Student: What is the target, and where does the binder sit on it?

Tutor: It is a NADAR domain-containing protein, possibly just one domain of it. The site combines a helical patch, where a tyrosine and a leucine lie among basic residues, with loops rich in lysines and polar groups.

Student: The target sequence is: MPYTGEILDFYSTKKPYGEFSNFGLFPITVDGKRWPTSEHYYQAHKYDIEELQERVRLAKSPYLAAKIGRDPKIPKRTDWLEVKDGIMWKALLAKFTEYDSLRELILSTGDSVIFEHTKNDCYWGDCGDRTGQNKLGKQLMMIRTMIIEGEL

The starting design, a 92-residue minibinder, is: NHDVDFDEIAKFDDMFDGIDKIMESLDAIAEHELKKGGVDFEEDEAIQLLLDSIFEDLMEIMFESKDMDEFVKNSKKLYKKAKKKVIKVARQ

Computed backbone of the complex, before any changes:
Amino acid sequence: MPYTGEILDFYSTKKPYGEFSNFGLFPITVDGKRWPTSEHYYQAHKYDIEELQERVRLAKSPYLAAKIGRDPKIPKRTDWLEVKDGIMWKALLAKFTEYDSLRELILSTGDSVIFEHTKNDCYWGDCGDRTGQNKLGKQLMMIRTMIIEGEL
Amino acid sequence: NHDVDFDEIAKFDDMFDGIDKIMESLDAIAEHELKKGGVDFEEDEAIQLLLDSIFEDLMEIMFESKDMDEFVKNSKKLYKKAKKKVIKVARQ
């Protein structure tokens, strides 16, 4: 369904709406463990092996977490492509449940069309030119709707 | 050694590939210096937070650059300062 609101772009943690970035420093509790950022959670769950998940969780920065998760020498779980949307969704649910400030911020975006605006990611982001799938922006807009409807 | 060839980066089609090259260099320099002190690269919080901050600064340069020439000019300036700081922090 096409979105009719104003376009709202985010990417950098240092710019407006950077709080929506997975690099944003909003620790979350998921599955009884504390994760420094949603990026840590997402990258760790590329692996079935608890030791690898812990290496990512304990990374001292989201930069390092992402670097481990993109290492081609470390094989991912065989079902990664099937589960990755659900893993991101679970991280975002936790993030927007834990932080009233984030709930207020995403509500303040009204009916804006939210894009992860970057040339570097055509799945989660918009590919820089709106041709990407923008799955992260879409999940954020779903979170916004759930908050409005009292479901989150 | 681990230094960046900015003339090579200037030939890239994608600024992000330039960021990758720069960060590979800084990661390698940091790891080399930490190893001299017997410190594991992944375990040093100060170096990892510094690398994260440098990465974010490079992303800002990419977003604000109108073309590759502007990106190379600004990222080269940042790299010179970042390299010094990475070495200083890793040697603490």

How should I read the comparisons?

Tutor: Every structure and binding outcome here is computed, and none comes from measurement. Each mutant is made from the template, the best design so far, and compared with it.

Student: In the computational model, does F16G tighten or loosen the complex?

Tutor: It tightens the modelled complex greatly and becomes the template. Phe16, in the binder's second helix, rests against the target's Asn120, whereas glycine hardly reaches it. The contacts don't explain so large a gain, though the ring may crowd that target loop.

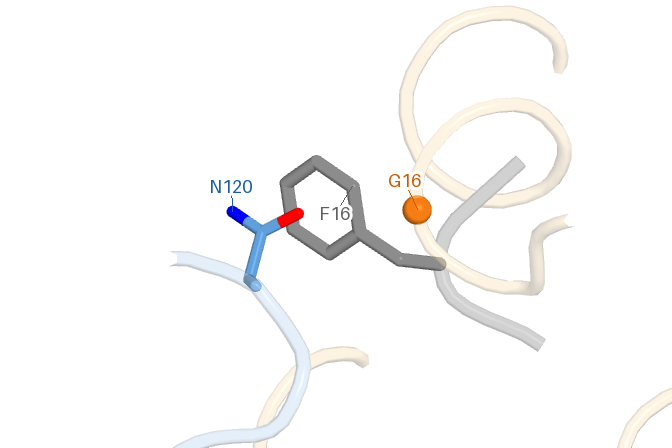
F16G is shown beside target Asn120, with the old side chain in gray, the new residue in orange and the target's residues in blue. Each close-up shows one of several predicted models, with close polar atoms joined by dashes; some don't hold up in repeat predictions, and the text doesn't count them.

Student: Does D52N show enhanced affinity over the template?

Tutor: Yes, predicted affinity is enhanced, and the mutation is carried forward. In the binder's third helix, Asp52 and Asn52 both lie against the target's Ser61, Pro62 and Tyr63 and hydrogen-bond to the Tyr63 backbone. With the contacts unchanged, a plausible reason is that a neutral amide costs less to bury than a charge.

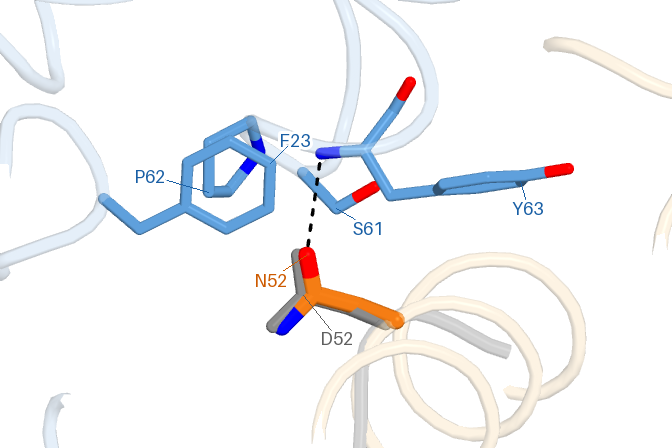
D52N is shown with target Phe23, Ser61, Pro62 and Tyr63.

Student: Would M62N hurt the binder's grip on the target?

Tutor: No, binding is predicted to hold steady, so the template stays. Met62, in the binder's third helix, touches the target's Asn120. Asparagine hydrogen-bonds to that residue and has a backbone hydrogen bond with target Lys119, apparently an even trade for the packing.

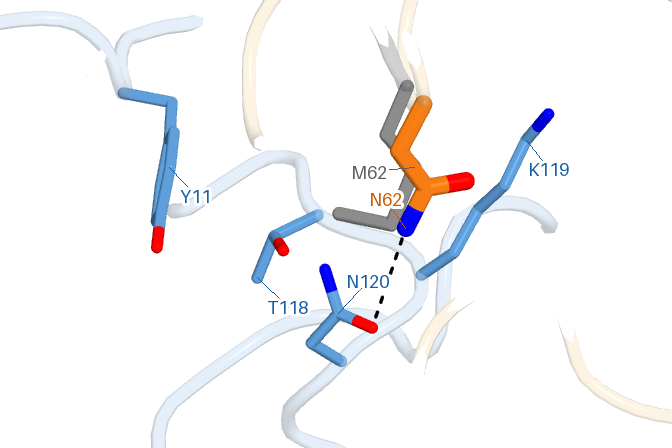
M62N is shown with target Tyr11, Thr118, Lys119 and Asn120.

Student: Does E42D tighten or loosen the modelled complex?

Tutor: It loosens it in the model, so Glu42 stays. This binder loop residue forms a salt bridge with the target's Arg55 and leans on Leu64. Aspartate keeps those contacts, and binder Glu60 even gains a salt bridge with target Lys15. The contacts leave the loss unexplained; perhaps the shorter side chain reaches less comfortably.

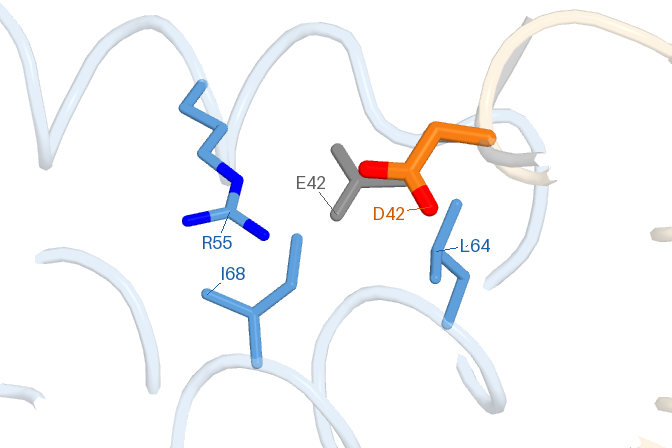
E42D is shown with target Arg55, Leu64 and Ile68.

Student: Is affinity enhanced in the F63E mutant?

Tutor: Yes, predicted affinity rises, and this becomes the template. Phe63, in the binder's third helix, lies against the target's His117 in the preceding template. Glutamate instead contacts target Tyr11 and Thr118, and hydrogen-bonds to Thr118 and the Lys119 backbone. This polar loop seems to suit it better than a rigid aromatic ring.

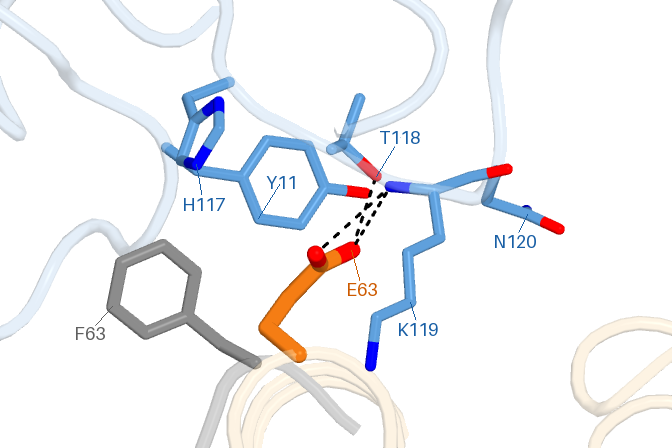
F63E is shown with target Tyr11, His117, Thr118 and Lys119.

Student: Would E60V weaken the binder's hold?

Tutor: No, the predicted hold is about the same, and Glu60 remains. From the binder's third helix, glutamate touches and hydrogen-bonds to the target's Ser12. Valine gives that up and rests against target Lys15, suggesting that the hydrogen bond is replaceable.

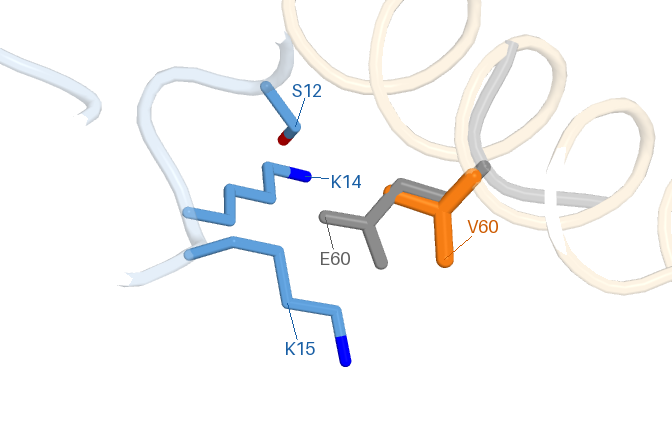
E60V is shown with target Ser12, Lys14 and Lys15.

Student: And does E60I make the complex tighter or looser?

Tutor: Neither; modelled binding is essentially unchanged, and the template stands. Isoleucine loses the hydrogen bond but lies along the target's Ser12, Lys14 and Lys15. Binder Ser53 gains hydrogen bonding with target Lys14, and binder Glu56 with the backbone of target Thr13. Added contacts need not add up to a better design.

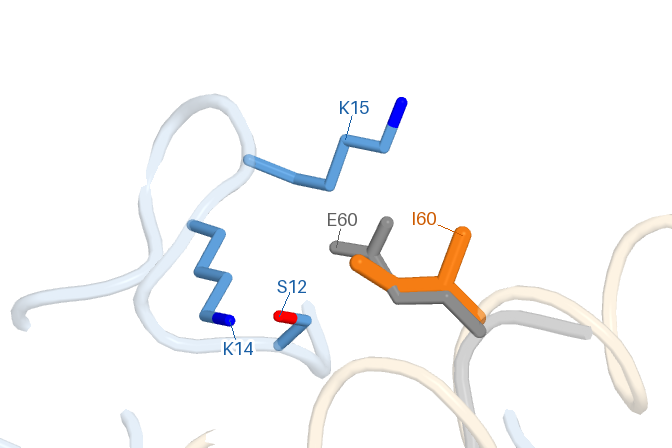
E60I is shown with target Ser12, Lys14 and Lys15.

Student: Does E63D improve on the template's affinity?

Tutor: No, predicted affinity is comparable, so Glu63 stays. Aspartate no longer touches the target's Tyr11, but it keeps the hydrogen bonds to Thr118 and the Lys119 backbone. The shorter acid appears to reach this loop well enough.

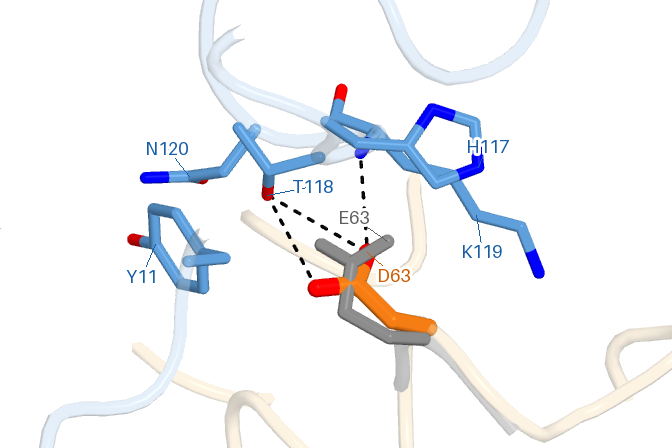
E63D is shown with target Tyr11, His117, Thr118 and Lys119.

Student: Would E56Q hurt the grip?

Tutor: No, binding is expected to hold steady, and the template is unchanged. Like Glu56 in the binder's third helix, glutamine hydrogen-bonds to the target's Thr13 and touches Phe23. Its packing against Thr13 goes, as does that of binder Met62 against target Lys119. The negative charge seems dispensable here.

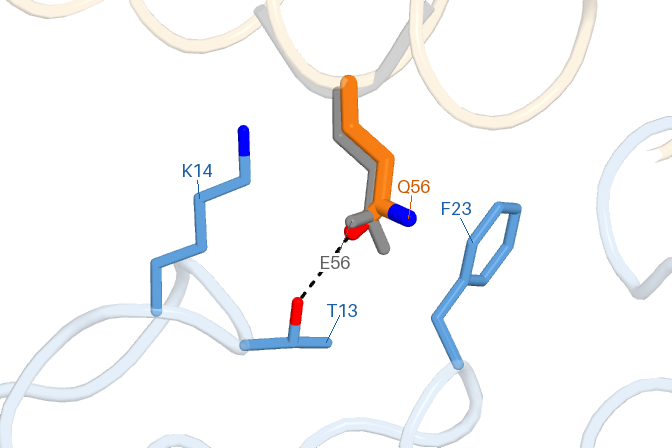
E56Q is shown with target Thr13, Lys14 and Phe23.

Student: In the model, does D27H tighten or loosen the complex?

Tutor: It loosens the predicted complex and is set aside. Asp27, in the binder's second helix, hydrogen-bonds to the target's Tyr63 and forms a salt bridge with Lys67. Histidine touches both and keeps the hydrogen bond, but loses the salt bridge, the likely cost. Binder Leu51 also loses contact with target Tyr63, and binder Glu63 with target Tyr11.

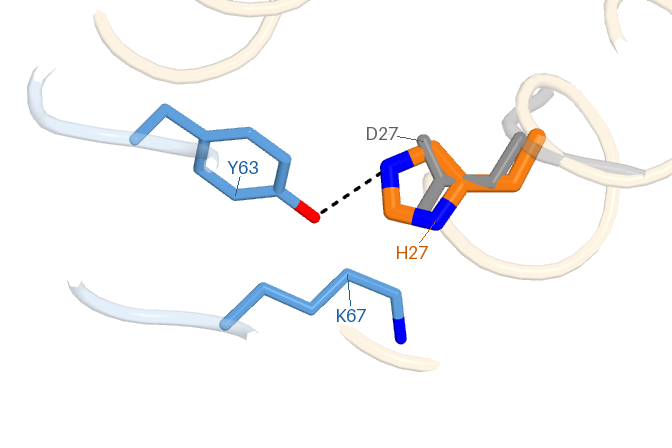
D27H is shown with target Tyr63 and Lys67.

Student: Does E63M show higher affinity than the template?

Tutor: No, the prediction is comparable, and Glu63 is retained. Methionine lies against the target's His117, Thr118 and Lys119 without glutamate's hydrogen bonds, and binder Glu64 loses its salt bridge with target Lys15. Since Glu, Asp and Met fare alike, the earlier gain may owe more to removing phenylalanine than to adding hydrogen bonds.

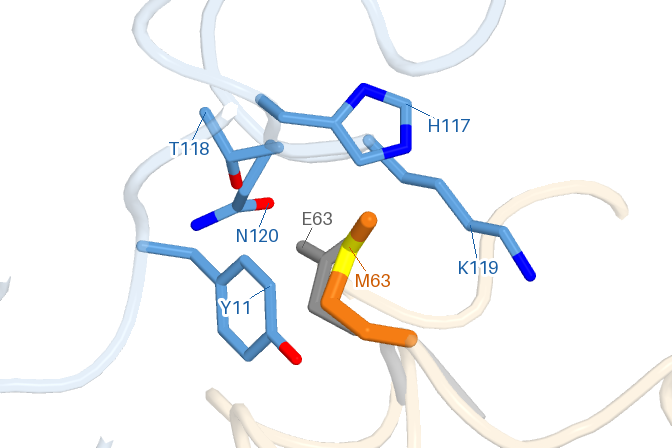
E63M is shown with target Tyr11, His117, Thr118 and Lys119.

Student: Would M59Q cost the binder any grip?

Tutor: No, predicted binding stays level, so Met59 remains. This residue in the binder's third helix sits against the target's Tyr11 and Asn120. Glutamine leaves Asn120 but still touches Tyr11 and adds a hydrogen bond to it, which may compensate.

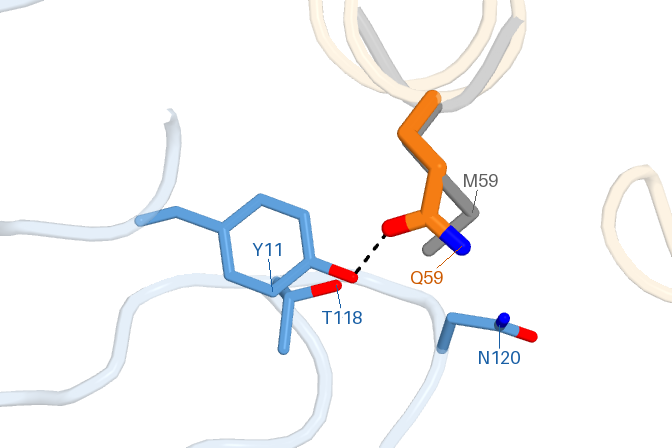
M59Q is shown with target Tyr11, Thr118 and Asn120.

Student: Is the complex tighter or looser with E43D?

Tutor: Neither, in the model, and the template stays. Either acid at this binder loop position only grazes the target's Lys60, which may be why length matters little. Binder Gln48 gains a backbone hydrogen bond with target Ser61, without evident benefit.

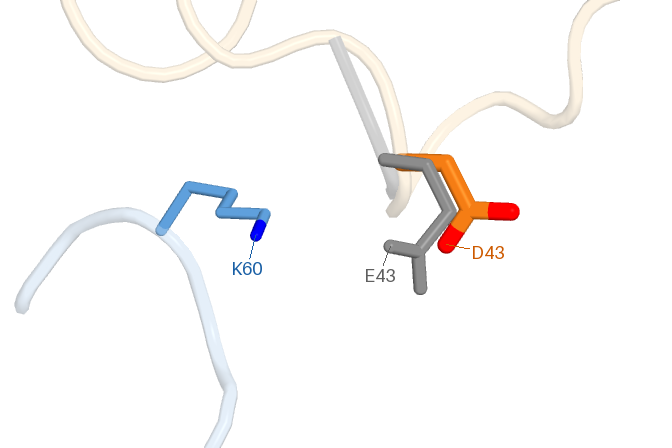
E43D is shown with target Lys60.

Student: Does M59N enhance affinity?

Tutor: No, computed affinity is comparable, and the mutation is not kept. Like glutamine, asparagine touches and hydrogen-bonds to the target's Tyr11 while giving up methionine's contact with Asn120. Tyrosine offers both a ring and a polar group, so it plausibly accepts either kind of partner.

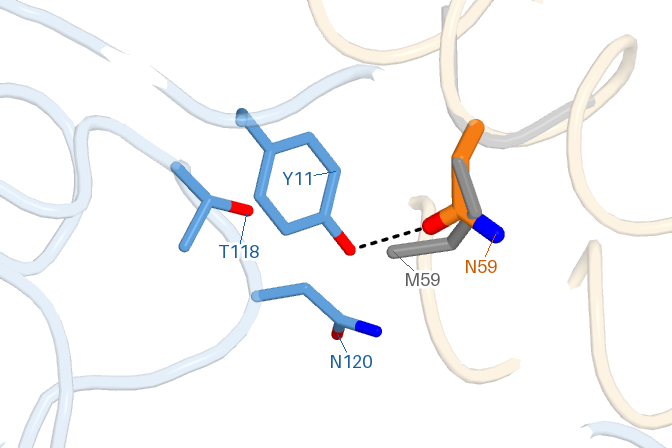
M59N is shown with target Tyr11, Thr118 and Asn120.

Student: Would Q48F hurt the binder's hold on the target?

Tutor: Yes, it is predicted to weaken binding severely, so Gln48 stays. In the binder's third helix, both side chains lie against the target's Lys60 and Leu64. With phenylalanine, however, binder Glu42 loses its salt bridge with target Arg55 and its contact with Leu64, and binder Asp27 stops packing against target Lys67. The bulky ring may push these partners apart. New hydrogen bonds from binder Ser53 and Glu56 to target Lys14 and Thr13, respectively, do not make up the loss.

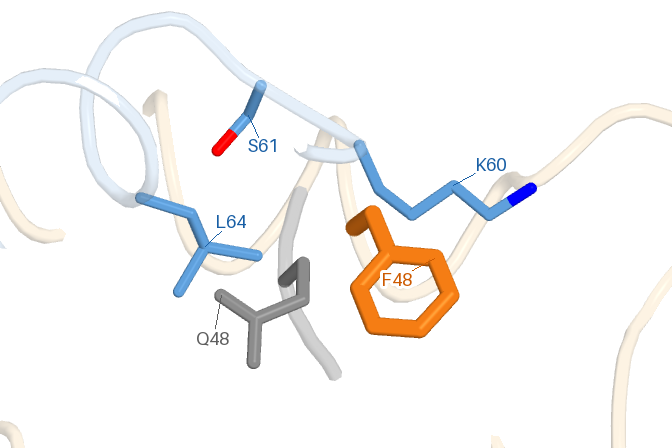
Q48F is shown with target Lys60, Ser61 and Leu64.

Student: Does N52V tighten or loosen the complex?

Tutor: It loosens the modelled complex, and Asn52 is retained. Valine touches the target's Phe23, Ser61 and Tyr63, but loses the Pro62 contact and the hydrogen bond to the Tyr63 backbone. Binder Glu63 also parts from target Tyr11. Leaving that backbone group without its polar partner is probably costly.

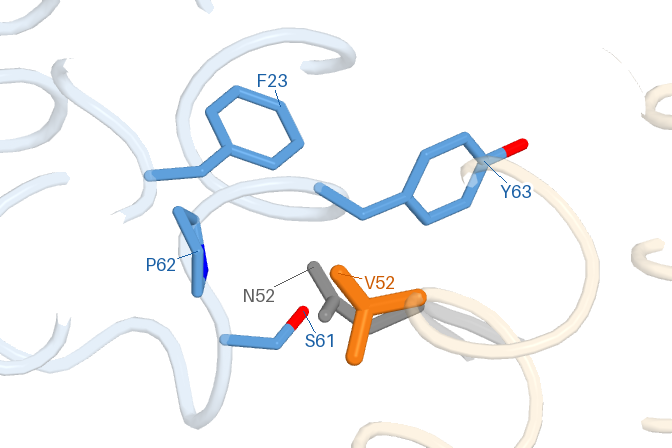
N52V is shown with target Phe23, Ser61, Pro62 and Tyr63.

Student: Does D20F show enhanced affinity over the template?

Tutor: No, predicted affinity is similar, and the template stands. Asp20, in the binder's second helix, has no consistent contact with the target. Phenylalanine reaches the target's Arg70, but although aromatic rings can pair well with arginine, this contact seems to add little.

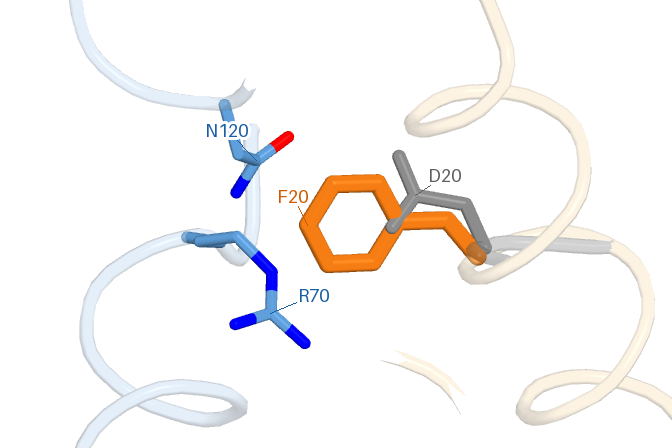
D20F is shown with target Arg70 and Asn120.

Student: Would D27M weaken the grip?

Tutor: Yes, predicted binding weakens, so Asp27 stays. Methionine still rests on the target's Tyr63 and Lys67, but makes neither the hydrogen bond nor the salt bridge. Again binder Leu51 parts from target Tyr63, and binder Glu63 from target Tyr11. Together with histidine, this suggests that the position needs its negative charge.

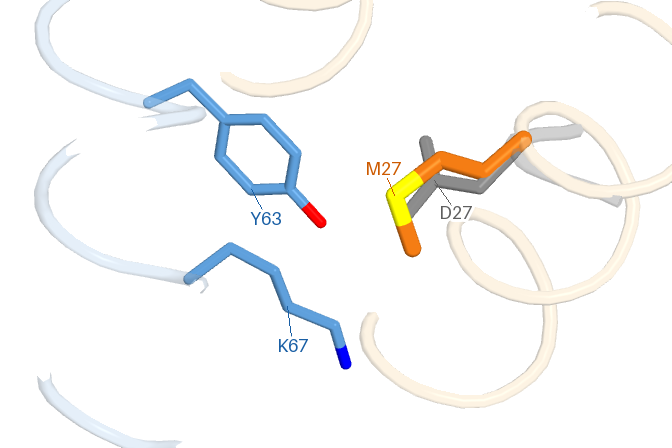
D27M is shown with target Tyr63 and Lys67.

Student: Which design is best overall?

Tutor: F16G+D52N+F63E, which is predicted to bind far better than the start and has a confidently modelled interface. Its sequence is: NHDVDFDEIAKFDDMGDGIDKIMESLDAIAEHELKKGGVDFEEDEAIQLLLNSIFEDLMEIMEESKDMDEFVKNSKKLYKKAKKKVIKVARQ

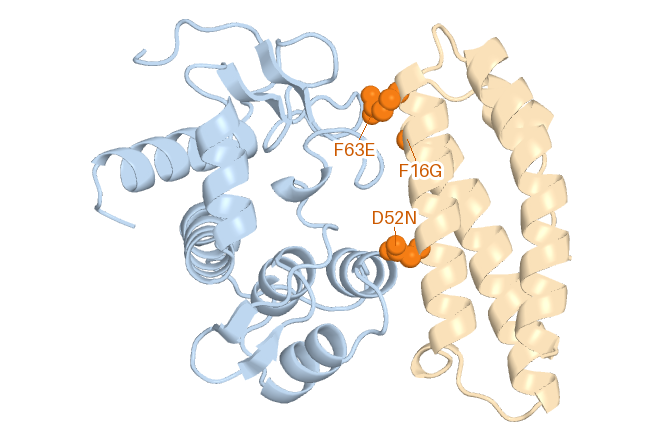
The whole final complex is shown with the target in pale blue, the binder in pale orange and the F16G+D52N+F63E positions as orange spheres.

Student: What does this target want from a binder?

Tutor: Around the target's helical patch, the predictions favor closely matched polar side chains. Binder Asp27 pairs with target Lys67, and binder Glu42 with target Arg55, where the longer acid does better. At binder position 52 they favor a neutral amide that hydrogen-bonds to the backbone of target Tyr63, and at 48 glutamine far more than phenylalanine. Binder Met23, Leu51 and Phe55 also surround that tyrosine, while binder Asp57 and Glu64 pair with target Lys14 and Lys15, though no mutant tests these positions.

Near the target loop from His117 to Asn120, the predictions favor glycine at binder position 16 and Glu, Asp or Met at 63. Binder positions 20, 43, 56, 59, 60 and 62 tolerate the substitutions tried. The predictions argue against phenylalanine at 16, 48 or 63, valine at 52, a shorter acid at 42, and giving up the salt bridge at 27.